The surface covered by this binder, on a bacterial lactoylglutathione lyase, is a patch of strands bearing aromatic and other nonpolar side chains, bordered by loops that offer arginines and exposed backbone.

Here is the target: MSTTETNAGPQQVATDFSLPEPKFDDQGRSIEPKYIHHVNFPTTNVDRTVEWYTKVFGLKRVMPKSNTRVVLMTKGRFDMHFTPVEEMDRMAPYHFAVEVEDWDAFLGHLDSLGIRHTRTVERPENQSKFCYIHDPDHTMIELVFHGKRPA

And here is the starting minibinder: NEFEEAIEDYIEIVLEESGYLEELKNVDVDNIDKLKGTKLDKKLNQLVDSFGVEIVKKVVKKLQ

The predicted pose of the binder on its target:
């Protein structure tokens, strides 16, 4: 097994939104992460959580063959797991962020469900916007929208 | 700034939907980071831990 040393110098962080280059090991095999497969958060009420994530994000509950204590919900590229707990141990600021396709349509969807959200914050530096919601156990969720960059 | 205002909105929503609004009216805001004993006190401490005492005080004062 071989090791690779990297020469690290000061990095320019500001304003460069170009993606980092894909990573490979000494043998040319990919060491690139693909995507976040799922996140896990606690739930104090499984049925309530399943209903909420189904209504809000269109996730579908699936039943695993093993580890049946964990609640699994899937949308293919966006999966959530939930672990039943008696009461929440932590709240914000721990959160995850969900990119939405159409900002106004998604906020209208939330309004139609009676789900409150914060005001929209615009971030001109990367042409994005975001707001916050919480799930039924007050797990913090960020909604984000990144428009296309100008040509 | 707008980020701080969004966090204020978030704290307000969480507190209003927690079911403790009547109890919130009697909270000792000046000692909000030292309260103990109730479920509301625990929630306030978690918000203070997450976002800082001053922003939570501001929102609680608004809701009282």
């Amino acid at each position: 097994m071989s090791t690779t040393e990297t020469n690290a110098g000061p990095q320019q962080v500001a304003t460069d939104f170009s993606l980092p280059e894909p990573k490979f090991d000494d043998q040319g095999r990919s060491i690139e992460p693909k995507y976040i497969h799922h996140v896990n958060f606690p739930t104090t009420n499984v049925d309530r959580t399943v209903e909420w994530y189904t209504k809000v994000f269109g996730l579908k509950r699936v039943m695993p063959k093993s580890n049946t204590r964990v609640v699994l919900m899937t949308k293919g590229r966006f999966d959530m797991h939930f672990t039943p707990v008696e009461e929440m141990d932590r709240m914000a600021p721990y959160h995850f962020a969900v990119e939405v396709e159409d900002w106004d349509a998604f906020l209208g969807h939330l309004d139609s469900l009676g789900i409150r959200h914060t005001r929209t914050v615009e971030r001109p530096e990367n042409q994005s916007k975001f707001c916050y919601i919480h799930d039924p156990d007050h797990t913090m969720i960020e909604l984000v929208f990144h428009g296309k960059r100008p040509a | 700034n707008e980020f701080e205002e969004a966090i204020e909105d978030y704290i307000e929503i969480v507190l209003e939907e927690s079911g403790y609004l009547e109890e919130l009216k009697n909270v000792d805001v000046d000692n909000i980071d030292k309260l103990k004993g109730t479920k509301l006190d625990k929630k306030l401490n978690q918000l203070v831990d997450s976002f800082g005492v001053e922003i939570v005080k501001k929102v609680v004062k608004k809701l009282q």

All structures and binding outcomes here were computed rather than measured, and may be mistaken.

The binder had 64 residues, so any higher number belongs to the target. Its first helix laid Y10 against Y132, H134 and M140, and paired acidic side chains with R116 and R119. Its third helix met the loop around M91 and A92. Each trial modified the best design so far, which I'll call the template.

Trial 1 combined F3Y and Q46N, and ranked better. Either ring at position 3 rested on target F130. In the third helix, glutamine had leaned on M91, whereas the shorter asparagine touched A92 and hydrogen-bonded to its backbone. That bond may have helped, although the substitutions weren't separated. Both entered the template, despite the loss of binder K42's salt bridge to E87.

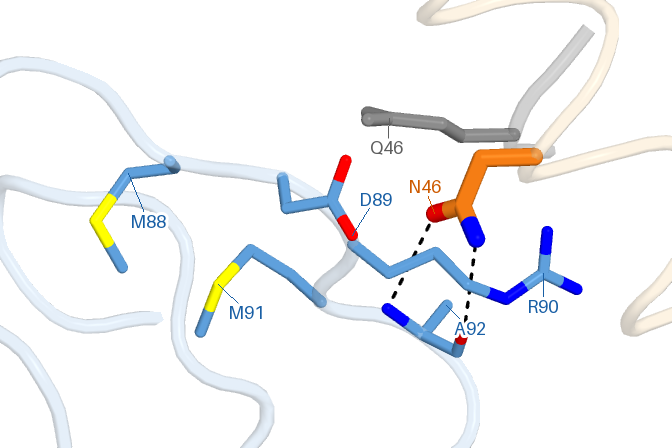
Q46N near target M88 to A92, with the old side chain gray, the new one orange and target residues blue. These views use one predicted model apiece and draw its polar contacts as dashes; the text counts only contacts that most of the models share.

Trial 2, E5D with D9T, ranked far worse. Both original residues had formed salt bridges from the first helix to target R119, and D9 had also bonded to its backbone. The variant couldn't be placed reliably, so we can only infer that shortening one acid and removing the other undermined this anchor.

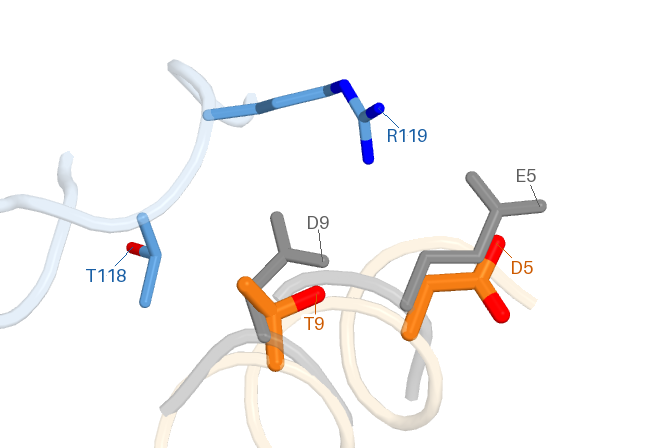
D9T and E5D beside target T118 and R119.

With E16V in trial 3, predicted affinity fell. Glutamate had made a salt bridge with target R116, which the short, uncharged valine only grazed. Losing that charge pairing probably accounted for the drop.

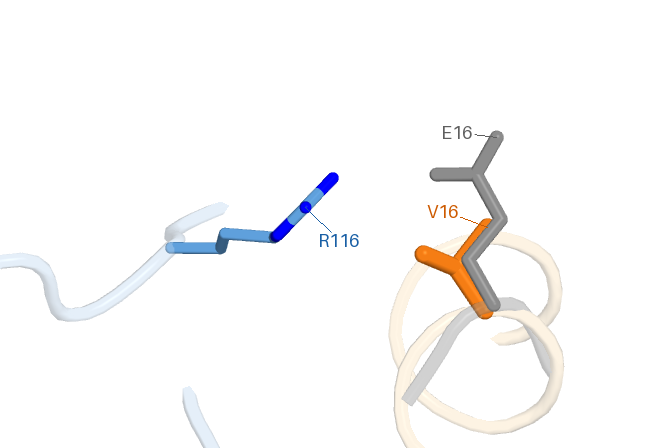
E16V beside target R116.

Trial 4 tried E16V again, with E17D, S18A and K43F, and came out ahead in the prediction. V16 now lay against target R116, while D17 took over the salt bridge and kept the hydrogen bond to H134. A18 settled against H138, which serine had scarcely reached. F43 exchanged lysine's hydrogen bond to H138 for packing against H138 and M91. Perhaps valine became affordable once a neighbor supplied the charge. All four substitutions were carried forward.

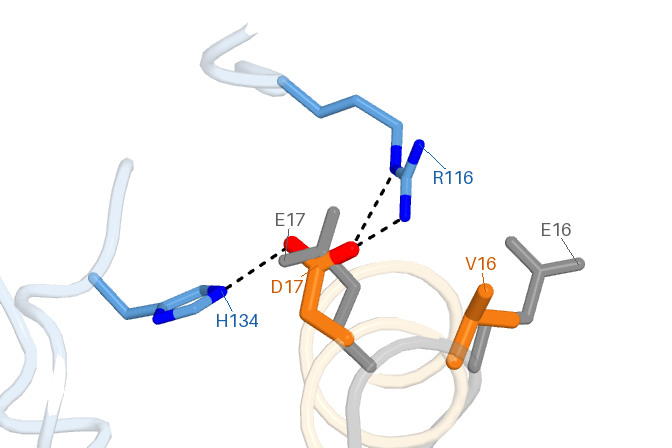
E17D and E16V with target R116 and H134.

In trial 5, D17F gave a far poorer predicted binder. No dependable placement emerged. Phenylalanine could replace neither aspartate's salt bridge to target R116 nor its hydrogen bond to H134, suggesting that this spot called for a small polar partner.

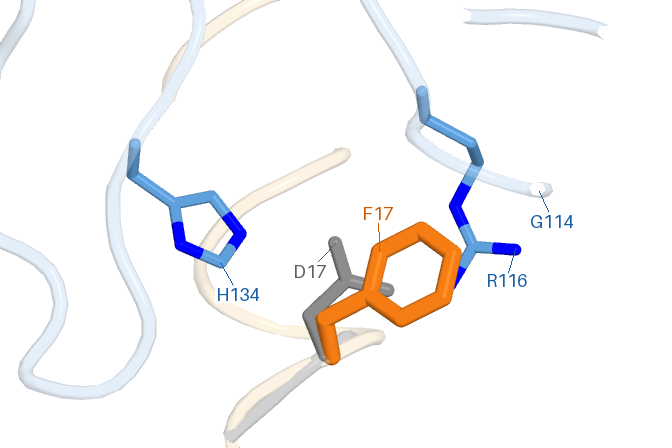
D17F laid onto the earlier design's pose, near target G114, R116 and H134.

Trial 6 brought together E2Q, I7Y, I13M and N46R, and fell far behind in the prediction. Q2 stayed on target V121, Y7 reached beyond Y132 to M140, and M13 added I133 and H134. But R46 bonded to the backbone of M88, where the template's asparagine held that of M91 and A92. Binder D9 also lost its backbone bond to R119, and D49 its salt bridge to R90. Extra packing apparently couldn't repay the disturbed polar contacts.

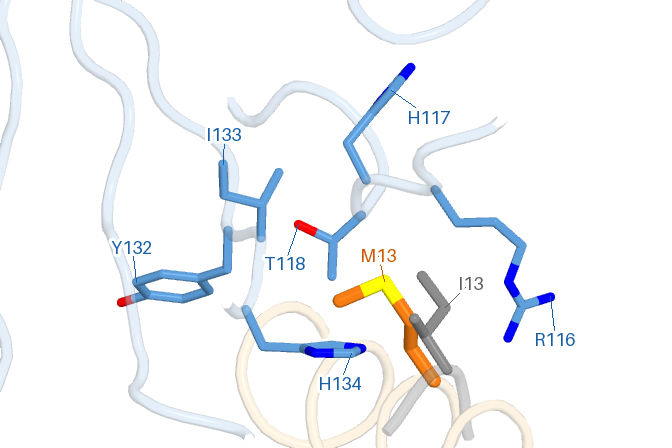
I13M among target R116 to T118 and Y132 to H134.

Trial 7, F43L, ranked worse. Leucine kept target M91 but missed H138, and binder Y10 and N46 lost bonds to the backbone of H138 and M91, respectively. The broad aromatic ring seemed better able to span the gap between loop and strand.

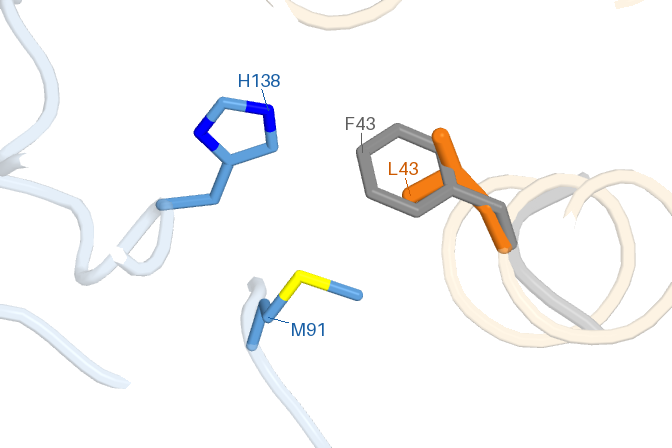
F43L with target M91 and H138.

E2M, in trial 8, left predicted affinity about the same. Either side chain lay on target V121, so charge seemed unimportant at this end of the first helix. Binder Y10 slipped off H134 without evident cost, and the template stayed as it was.

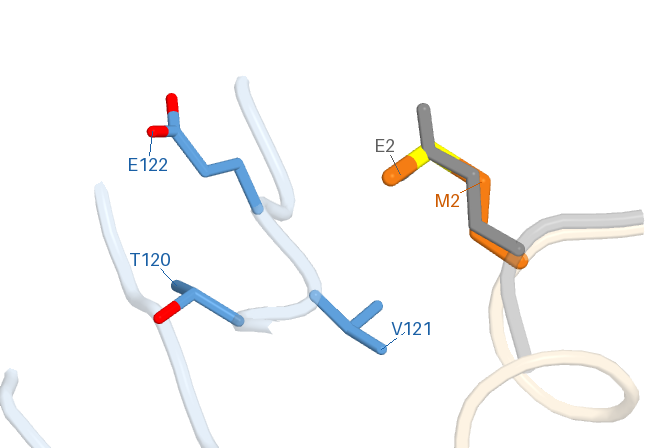
E2M beside target T120, V121 and E122.

Trial 9 introduced L47F, and predicted affinity rose. This third-helix leucine had made no lasting contact with the target, but phenylalanine reached A92. Binder N46 also gained packing against A92, and Y10 against T118. The larger ring plausibly filled spare room beside the target's small alanine, and it joined the template.

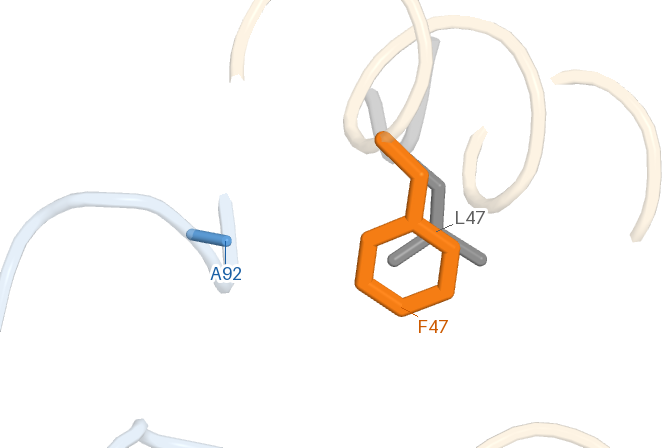
L47F beside target A92.

Trial 10 paired E5K with F51Y and ranked about level. Lysine still touched target R119, but put a like charge where a salt bridge had been. Tyrosine kept A92 and exchanged M140 for P93. Unless the effects cancelled, E5's salt bridge was dispensable, which would point toward D9T as the trouble in trial 2. Neither substitution was kept.

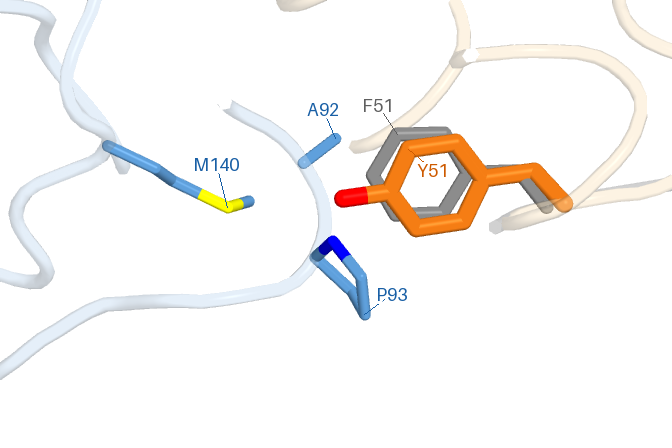
F51Y with target A92, P93 and M140.

For trial 11, I13M, D17L, F43L and N46M together sent predicted affinity sharply down. The complex was too uncertain to read new contacts from. The set removed the polar groups that had held target R116, H134 and the backbone of M91 and A92, along with the ring at 43, so several losses may have compounded.

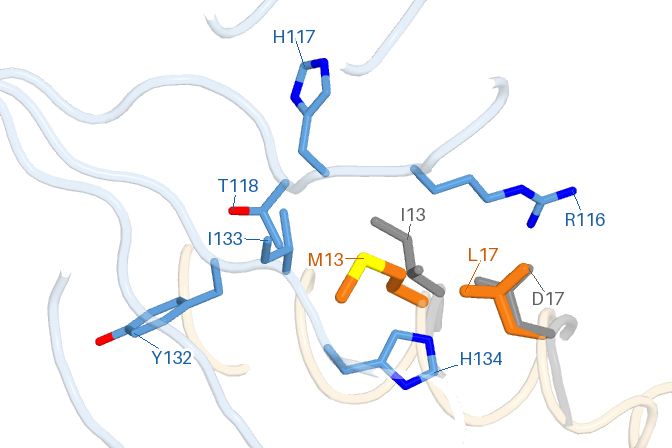
I13M and D17L near target R116 to T118 and Y132 to H134.

Trial 12, with Y3F, I13M, F43K and N46Q, ranked far worse. F3 only brushed target F130 and R123, where tyrosine had rested on F130 and Y132. M13 gained I133 and H134 but left T118, and K43 kept M91 without H138. Q46 bonded to the backbone of D89 instead of M91 and A92. As in trial 6, binder D9 lost its backbone bond, though no single substitution could be blamed.

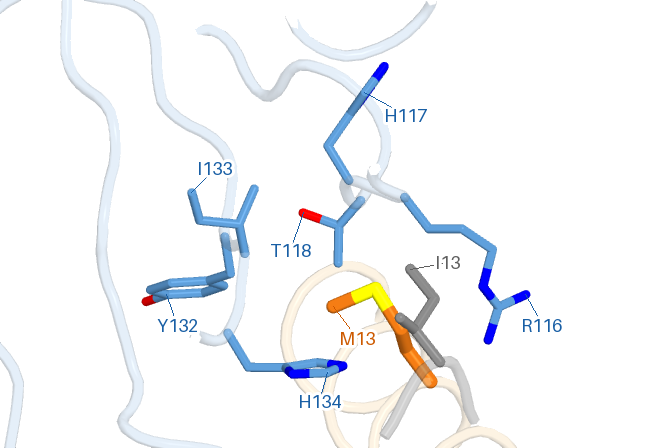
I13M with target R116, H117, T118, Y132, I133 and H134.

S50W made a poorer predicted binder in trial 13. Tryptophan still touched target A92 and P93, but lacked serine's hydrogen bonds to R90 and the A92 backbone. Binder N46 and F47 both lost their packing on A92, as though the bulky ring had crowded them away.

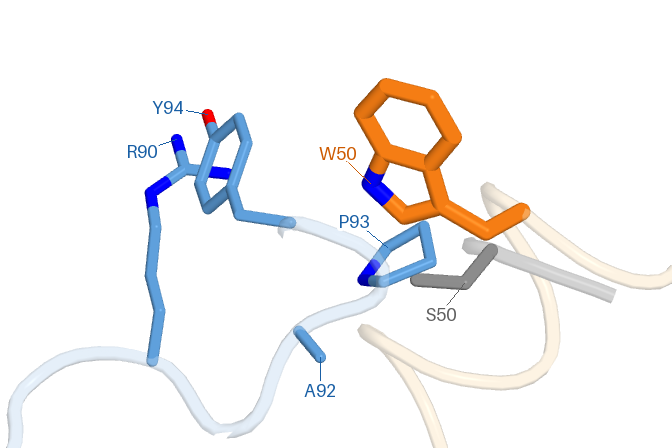
S50W near target R90, A92, P93 and Y94.

Trial 14 tested S50A, and the ranking hardly moved. Alanine gave up the same hydrogen bonds while staying against target A92 and P93. So tryptophan's problem was more likely its size than the missing bonds. The template retained serine.

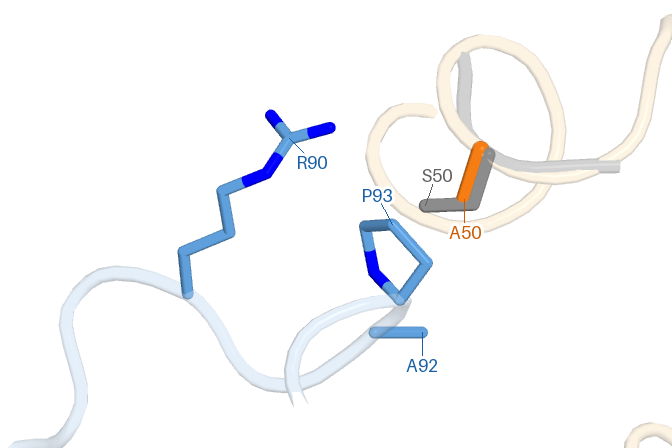
S50A near target R90, A92 and P93.

Trial 15 combined E2R, K42T, S50K and F51Y, and came out far behind in the prediction. R2 and Y51 only skimmed their target partners V121 and M140, and T42 lost the salt bridge to E87 that lysine made in this template. K50 bonded to the backbone of P93 instead of A92, while binder N46 lost its hold on M91 and A92. A long side chain at 50 may again have displaced its neighbor.

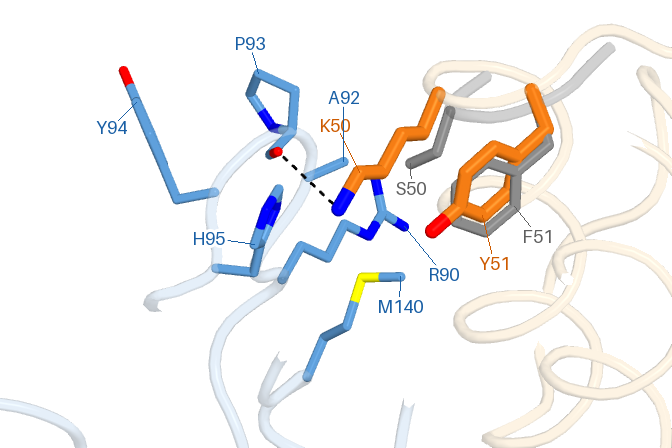
S50K and F51Y with target R90, A92, P93 and M140.

In trial 16, D9S, A18L, N46R and S50T produced a large fall in predicted affinity. The variant had no trustworthy position on the target. Removing D9's charge beside R119, replacing N46 at the loop backbone, or enlarging the small residues facing H138 and A92 could each have contributed.

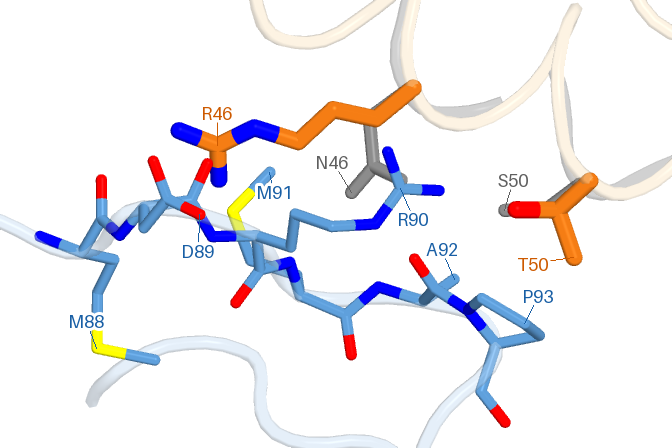
N46R and S50T laid onto the earlier design's pose, beside target M88 to P93.

Trial 17 made E2N, E5K, Y10H and N46L, and ranked far worse. N2 stayed on target V121, and K5 on R119 without the salt bridge. The smaller H10 kept Y132 and M140 but lost T118 and H134. L46 touched R90 and M91, yet its side chain couldn't hydrogen-bond to the loop, and binder D49 and S50 lost their polar links to R90. Positions 10 and 46 were the likelier causes, though neither was isolated.

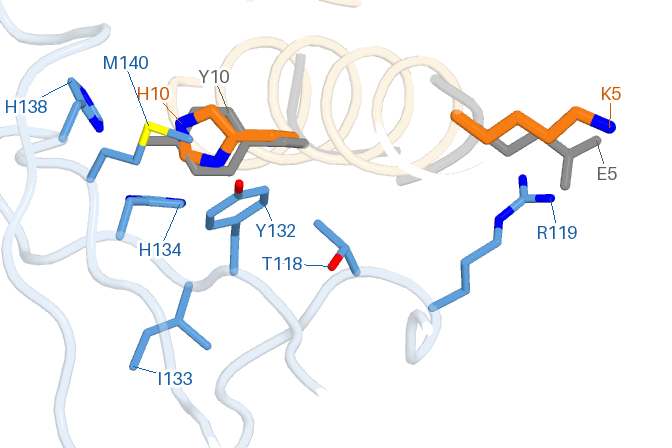
Y10H and E5K with target T118, R119, Y132, H134 and M140.

The best design overall was therefore the template from trial 9. It carried F3Y, E16V, E17D, S18A, K43F, Q46N and L47F, had a confidently modelled interface, and ranked far better than the start.

Here is its sequence: NEYEEAIEDYIEIVLVDAGYLEELKNVDVDNIDKLKGTKLDKFLNNFVDSFGVEIVKKVVKKLQ

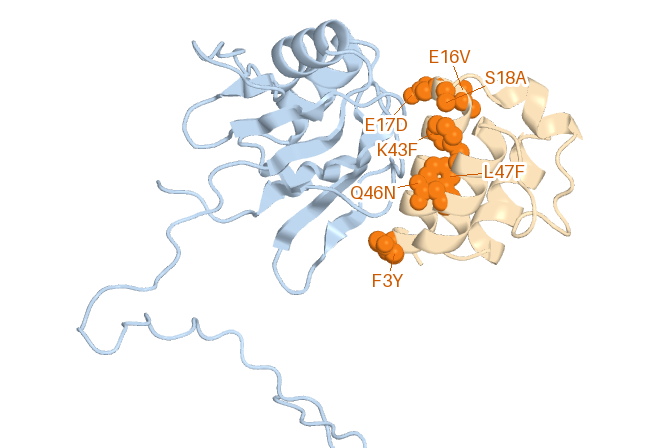
The whole final complex, with the target pale blue, the binder pale orange and side chains that differ from the start as orange spheres.

So what did this target want? Along the binder's first helix, the predictions favored aspartates at 9 and 17, facing target R119 and R116. These flanked a packing surface of Y10, I13 and V14, with Y3 on the target's aromatic rings nearby. Along the third helix, they favored phenylalanines at 43, against M91 and H138, and at 47, against A92, together with an asparagine at 46 to bond to the loop backbone and a small residue at 50. The evidence was most direct at 17, 43, 47 and 50, which were changed singly, while positions 2 and probably 5 were forgiving. The predictions argued against leaving either arginine without an acidic partner, putting bulk at 50, and trading short, well-placed polar side chains for longer or greasier ones.